Target, a MarR family transcriptional regulator from Actinomycetes: MSEGEPAYDGDGGGAGGGDGTGVVDRILTDWRRERPDLDVSALAIVGRLSFVAENIVGPAGVRAVERHGIGRGDFDVLATLRRVGTPYTLSPSVLSAELMMSRAGMTKRLDRLEQGGLVERSLDAEDRRSFRVALTDRGRQVVDAALTDLTADLSALVSELTADERDGLDRALGALLRAATRPNHPGGG

Starting binder, a nanobody numbered sequentially along its chain: DVQLVESGGGSVQAGGSLRLSCAASGRTPLISQMAWFRQAPGKEREFVVAIKLKTGKTSYADSVKGRFTISVDNAKDTVYLQMNSLKPEDTAVYYCAARIEIEVIGLHTTYWGLGTQVTVSS

The predicted pose of the binder on its target:
Amino acid sequence: MSEGEPAYDGDGGGAGGGDGTGVVDRILTDWRRERPDLDVSALAIVGRLSFVAENIVGPAGVRAVERHGIGRGDFDVLATLRRVGTPYTLSPSVLSAELMMSRAGMTKRLDRLEQGGLVERSLDAEDRRSFRVALTDRGRQVVDAALTDLTADLSALVSELTADERDGLDRALGALLRAATRPNHPGGG
Amino acid sequence: DVQLVESGGGSVQAGGSLRLSCAASGRTPLISQMAWFRQAPGKEREFVVAIKLKTGKTSYADSVKGRFTISVDNAKDTVYLQMNSLKPEDTAVYYCAARIEIEVIGLHTTYWGLGTQVTVSS
């Protein structure tokens, strides 16, 4: 006697401007129905923001480093060495501090990076019980290429916005970040 | 900006205990990790312990494992370091560190406190 629930994918032929945002819209429609006492209009904005961050921006960042045969953790080490300037060299203890890793965790990562030819380790001439970690030429080339690709991919995404859209988004995001900062601290927004 | 204030340092005899505190202020909802580092005179700053705030996952240096415990008071944006069975080798300035990161693009920065002295006499 009971009938089945209707399917939510009902039109079968839909090409349309709503498909990219349709999941957020469907969820909000359901909750407007089931909890009409709640103002869910803020969830539309936050839902789209979260969807773009997690499903568009995040994967672009992952692709930019994976394209060069490294993972995010590898990129973090290489970028840390790169940004300290020539000769791109740090001790494992300084790397541990910059990346908030234990020495054992850093050693495992450095082993992998050295096997890949991206860093090299040598004994410190002034402290015979410690060693230095430096980018190789290949390591520098890899991290520089990944940074270039990351920047290009993010710039391409942002360029899809008009100037007014970009300006408005930047202002709105700035306002949200200021609102999240506690107002009783010096320099807080 | 994030500001970190350590407290709880002092002098103690070997075998004793101290509890360090690090109160974070500023953009504290953005902090992804908190850590303690230490630096003895003439030595480089070394890792002691870190905690990822979302998951509670901790990692300890081997030299302090079993003796030191990190904990978090989320209501006060404060982390603690309980240091038990202290040894003269633990004598150092202890620094609190906080990491803010935008994981999706690999951007991060680290903030440091000014440090608190721990002295363990034999």

The site was largely helical. The nanobody's framework and CDR1 lay against target Ser96, Ala97 and the loop around Met100, while its CDR3 reached target Val57, Asp76, Arg83 and Leu154. All structures and binding effects were model predictions, and experiments might show otherwise.

## Candidate 1: position 50

Binding was examined for alanine 50 to methionine in the binder's CDR2, and the prediction was parity with the running best. Like alanine, the longer side chain only grazed target Met100. With contacts elsewhere both gained and lost, the swap was set aside.

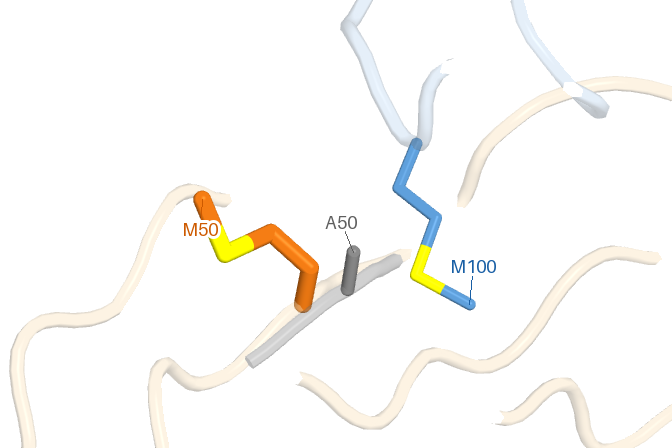
Alanine 50 to methionine beside target Met100, with the old side chain gray, the new orange and target residues blue. Only one of the repeated predictions is pictured each time, with dashes for its possible hydrogen bonds; the text follows the consensus of the predictions, so the two can differ.

## Candidate 2: position 99

Arginine 99 to tyrosine, in CDR3, appeared detrimental to predicted binding. Arginine had formed a salt bridge with target Asp76 and a hydrogen bond to the backbone of Leu99. Tyrosine packed against target Leu99 and Met100 but made neither polar contact, suggesting that a neutral ring was a poor substitute for a flexible cation.

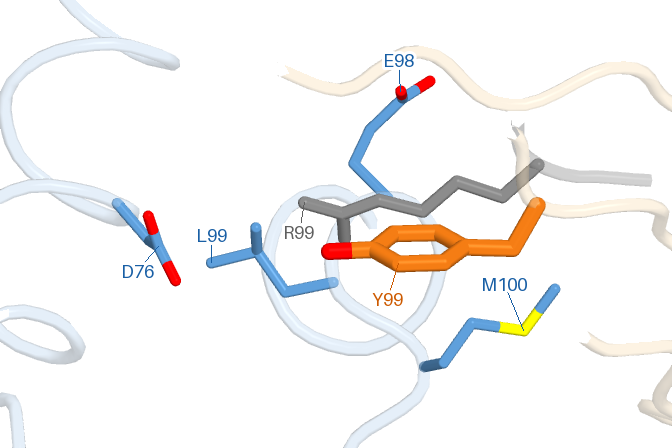
Arginine 99 to tyrosine, with target Asp76, Glu98, Leu99 and Met100.

## Candidate 3: positions 59 and 110

With serine 59 to proline and threonine 110 to tyrosine, modelled binding got worse. The serine, in CDR2, had held no steady contact, and the threonine, in CDR3, had only brushed target Glu98 and Met100. No reliable pose emerged, so either backbone restriction or added bulk could have been responsible.

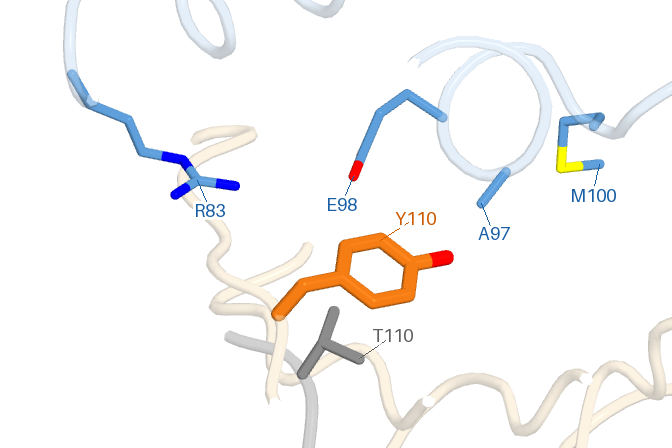
Threonine 110 to tyrosine, with target Arg83, Ala97, Glu98 and Met100.

## Candidate 4: position 33

For glutamine 33 to leucine, in CDR1, the computed result was a loss relative to the running best. Both residues rested on target Met100, but binder Ala35 lost its contact with that methionine. Branched leucine may have fitted less well, despite being more hydrophobic.

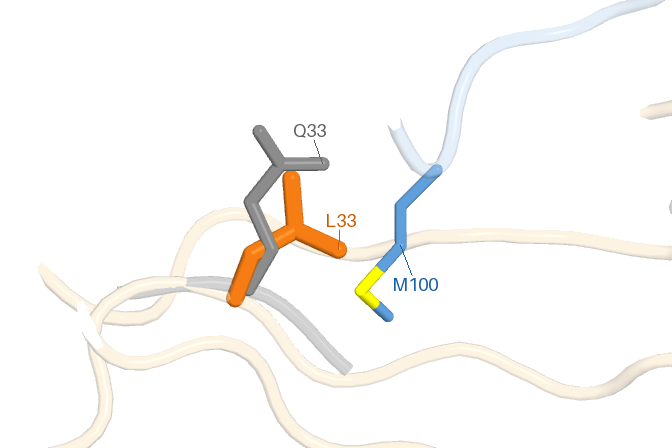
Glutamine 33 to leucine beside target Met100.

## Candidate 5: positions 99 and 105

Arginine 99 to valine with isoleucine 105 to methionine was predicted to harm binding. Valine still met target Met100 but could not reproduce arginine's polar bonds, while methionine lost isoleucine's hold on target Leu154. The pose shifted, and the two effects could not be separated.

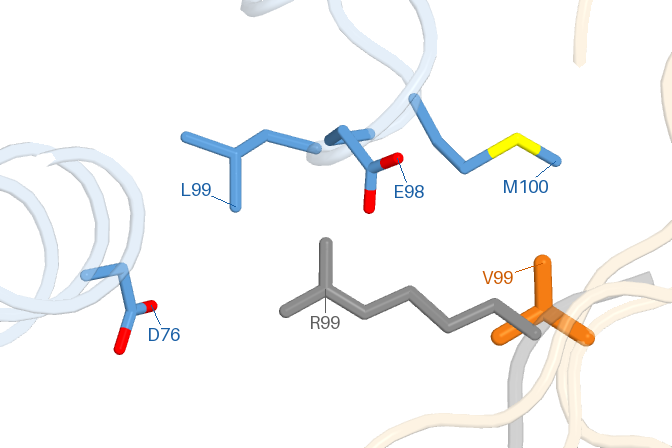
Arginine 99 to valine, with target Asp76, Glu98, Leu99 and Met100.

## Candidate 6: position 106

When it came to glycine 106 to serine, in CDR3, predicted binding got better. Glycine had scarcely reached target Arg72 and Asp76, whereas serine hydrogen-bonded to both and packed against Arg72 and Phe75. A small hydroxyl, able to donate and accept hydrogen bonds, seemingly suited this mixed-charge patch, even though binder Arg99 lost its salt bridge and Ile105 its packing. This became the running best.

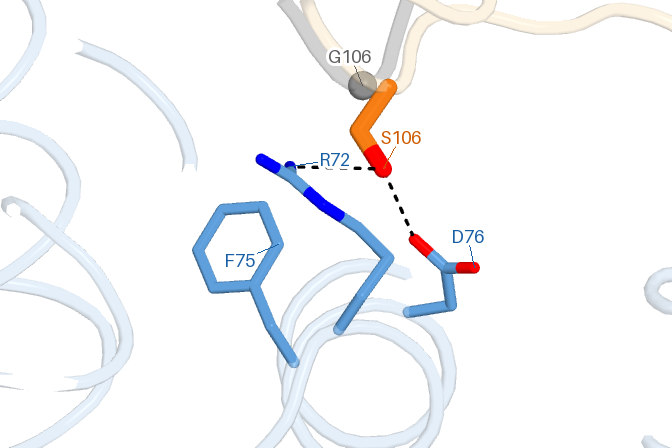
Glycine 106 to serine, with target Arg72, Phe75 and Asp76.

## Candidate 7: positions 104 and 105

Valine 104 to isoleucine with isoleucine 105 to alanine gave a computed gain over the running best. Valine had packed on target Val57 alone, and isoleucine extended to Leu150 and Leu154 as well. Position 105 touched the target only lightly before and after. Fuller hydrophobic contact was a plausible explanation, though neither swap was tested alone. Both were carried forward.

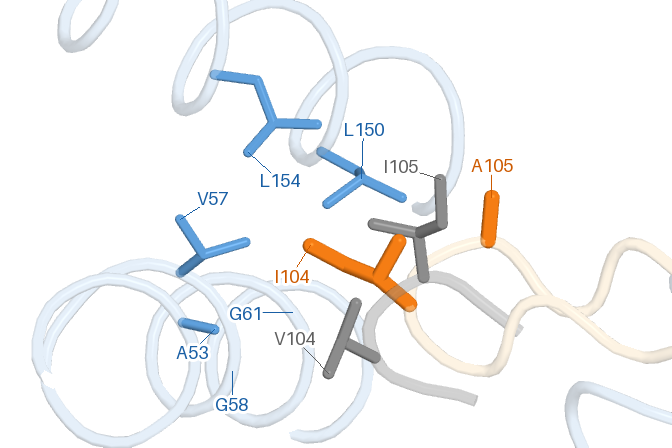
Valine 104 to isoleucine and isoleucine 105 to alanine, with target Val57, Leu150 and Leu154 among the residues drawn.

## Candidate 8: positions 106 and 110

Serine 106 to aspartate with threonine 110 to phenylalanine appeared severely detrimental to modelled binding. In the running best, serine packed against target Phe75 and Asp76, hydrogen-bonded to Asp76 and bonded through its backbone to Arg83. The candidate had no dependable pose. Repulsion from Asp76 or crowding by the ring at 110 might have contributed.

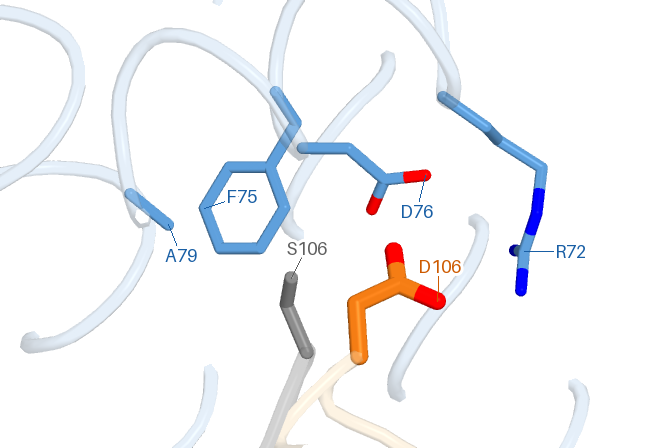
Serine 106 to aspartate, with target Arg72, Phe75, Asp76 and Ala79.

## Candidate 9: positions 26 and 106

With glycine 26 to proline, in CDR1, and serine 106 to lysine, predicted binding got far worse. Lysine packed against target Phe75 and Leu150, but gave up serine's hydrogen bonds and brought positive charge close to target Arg72. Proline, like glycine, hardly touched the target, yet binder Arg27 and Leu30 both came away from target Thr181. Either swap could have been costly.

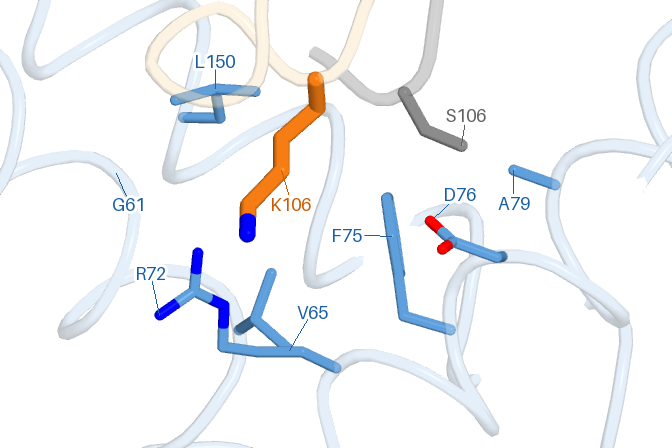
Serine 106 to lysine, with target Arg72, Phe75, Asp76 and Leu150 among the residues drawn.

## Candidate 10: positions 26 and 104

For glycine 26 to valine with isoleucine 104 to tyrosine, the prediction was a loss against the running best. Valine gained contact with target Thr181, but tyrosine traded target Val57, Leu150 and Leu154 for Gly58, and the pose moved. The ring may have been too large for that patch, although its effect was not isolated. Binder Arg99 regained its salt bridge without rescuing the candidate.

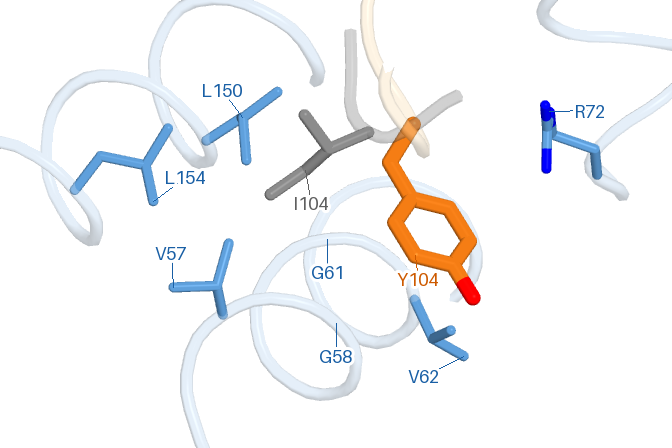
Isoleucine 104 to tyrosine, with target Val57, Gly58, Leu150 and Leu154 among the residues drawn.

## Candidate 11: position 101

Glutamate 101 to serine, in CDR3, appeared inconsequential for predicted binding. Neither residue held a lasting contact with the target, which probably explained why removing the charge mattered little. Glutamate was retained.

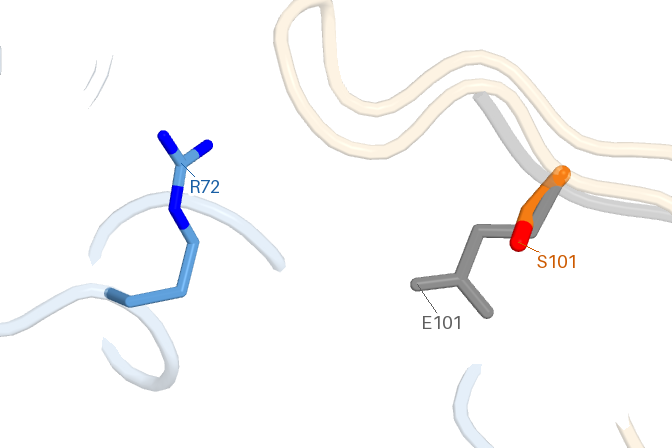
Glutamate 101 to serine, with target Arg72.

## Candidate 12: position 29

When it came to proline 29 to isoleucine, in CDR1, computed binding stayed about where it was. Packing moved from target Ala180 to neighbouring Thr181, apparently an even exchange, and the running best kept its proline.

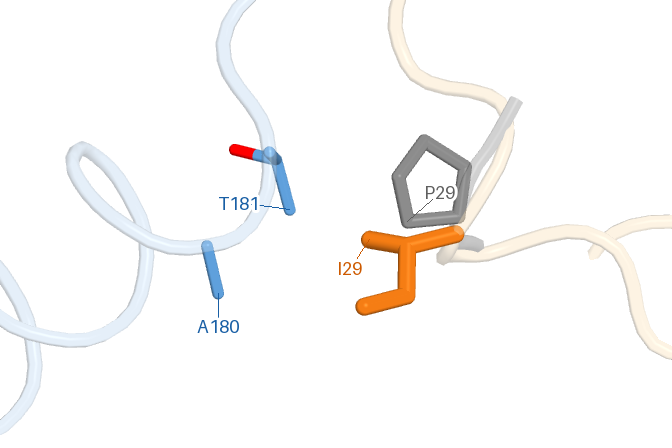
Proline 29 to isoleucine, with target Ala180 and Thr181.

## Candidate 13: position 30

Leucine 30 to glutamine, also in CDR1, produced a predicted loss relative to the running best. Leucine had lain against target Thr181, whereas glutamine found no stable partner. The contact seemingly needed a nonpolar side chain.

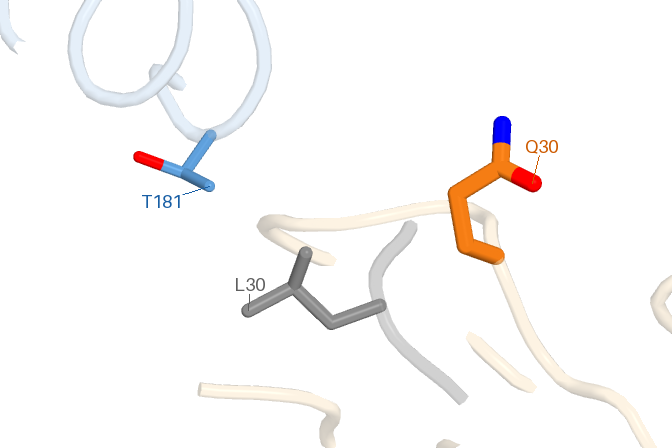
Leucine 30 to glutamine, with target Thr181.

## Candidate 14: position 99

Arginine 99 to lysine appeared beneficial to modelled binding. Lysine kept the positive charge and the packing on target Met100, but dropped arginine's contacts with Leu99. Its own contacts therefore did not explain the gain. Binder His108, however, acquired a hydrogen bond to target Glu98, perhaps because the slimmer cation left more room. The swap joined the running best.

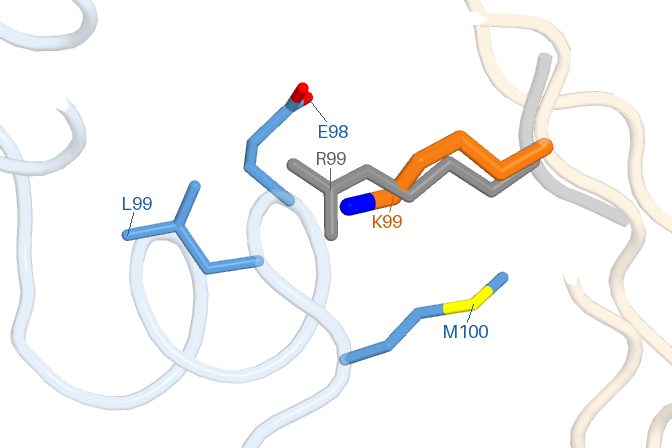
Arginine 99 to lysine, with target Glu98, Leu99 and Met100.

## Candidate 15: positions 27 and 110

With arginine 27 to leucine, in CDR1, and threonine 110 to valine, predicted binding improved. Leucine preserved arginine's packing on target Thr181 without the charge. Valine, similar in size to threonine but nonpolar, settled against target Glu98, which threonine had only skimmed. Both swaps were kept, and the credit could not be divided.

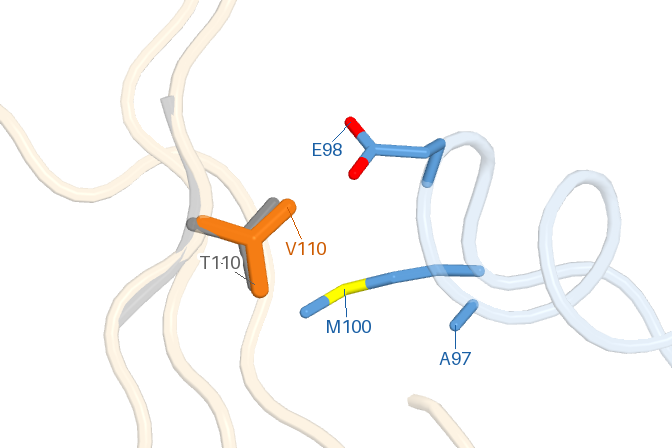
Threonine 110 to valine, with target Ala97, Glu98 and Met100.

## Candidate 16: position 26

For glycine 26 to arginine, the computed result was parity with the running best. Glycine had just reached target Thr181, and arginine made no persistent contact, so there was apparently little to gain or lose. Glycine stayed.

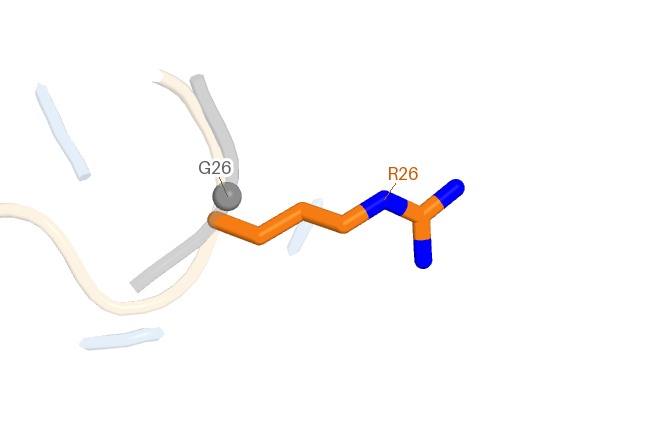
Glycine 26 to arginine, with no target residue near enough to be drawn.

## The final design and the target's preferences

Candidate 15 was the best overall, with a confidently modelled interface and far better predicted binding than the start. It carried Leu27, Lys99, Ile104, Ala105, Ser106 and Val110.

Final sequence: DVQLVESGGGSVQAGGSLRLSCAASGLTPLISQMAWFRQAPGKEREFVVAIKLKTGKTSYADSVKGRFTISVDNAKDTVYLQMNSLKPEDTAVYYCAAKIEIEIASLHTVYWGLGTQVTVSS

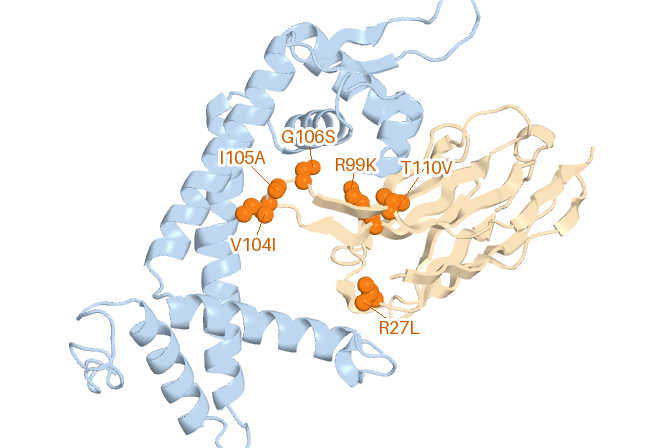
The whole final complex, with the target pale blue, the binder pale orange and side chains differing from the start as orange spheres.

The predictions favored a small, neutral hydrogen-bonding residue at binder position 106, beside target Phe75 and Asp76, and a branched aliphatic residue at 104, against Val57, Leu150 and Leu154. They preferred a flexible cation at 99, lysine above arginine, with no need for a salt bridge to Asp76. Leucine at binder position 30 suited target Thr181, and Leu27 and Val110 were favored as a pair. Binder His108 bonded to target Arg83 and Glu98, while the unaltered framework residues Phe37, Glu44, Phe47 and Trp112 covered the stretch from target Ser93 to Ser102.

The models disfavored tyrosine at binder position 99, leucine in place of Gln33 and glutamine at 30. Charge at 106, aromatic rings at 104 or 110 and valine at 99 also looked best avoided, although each was tested only alongside another swap.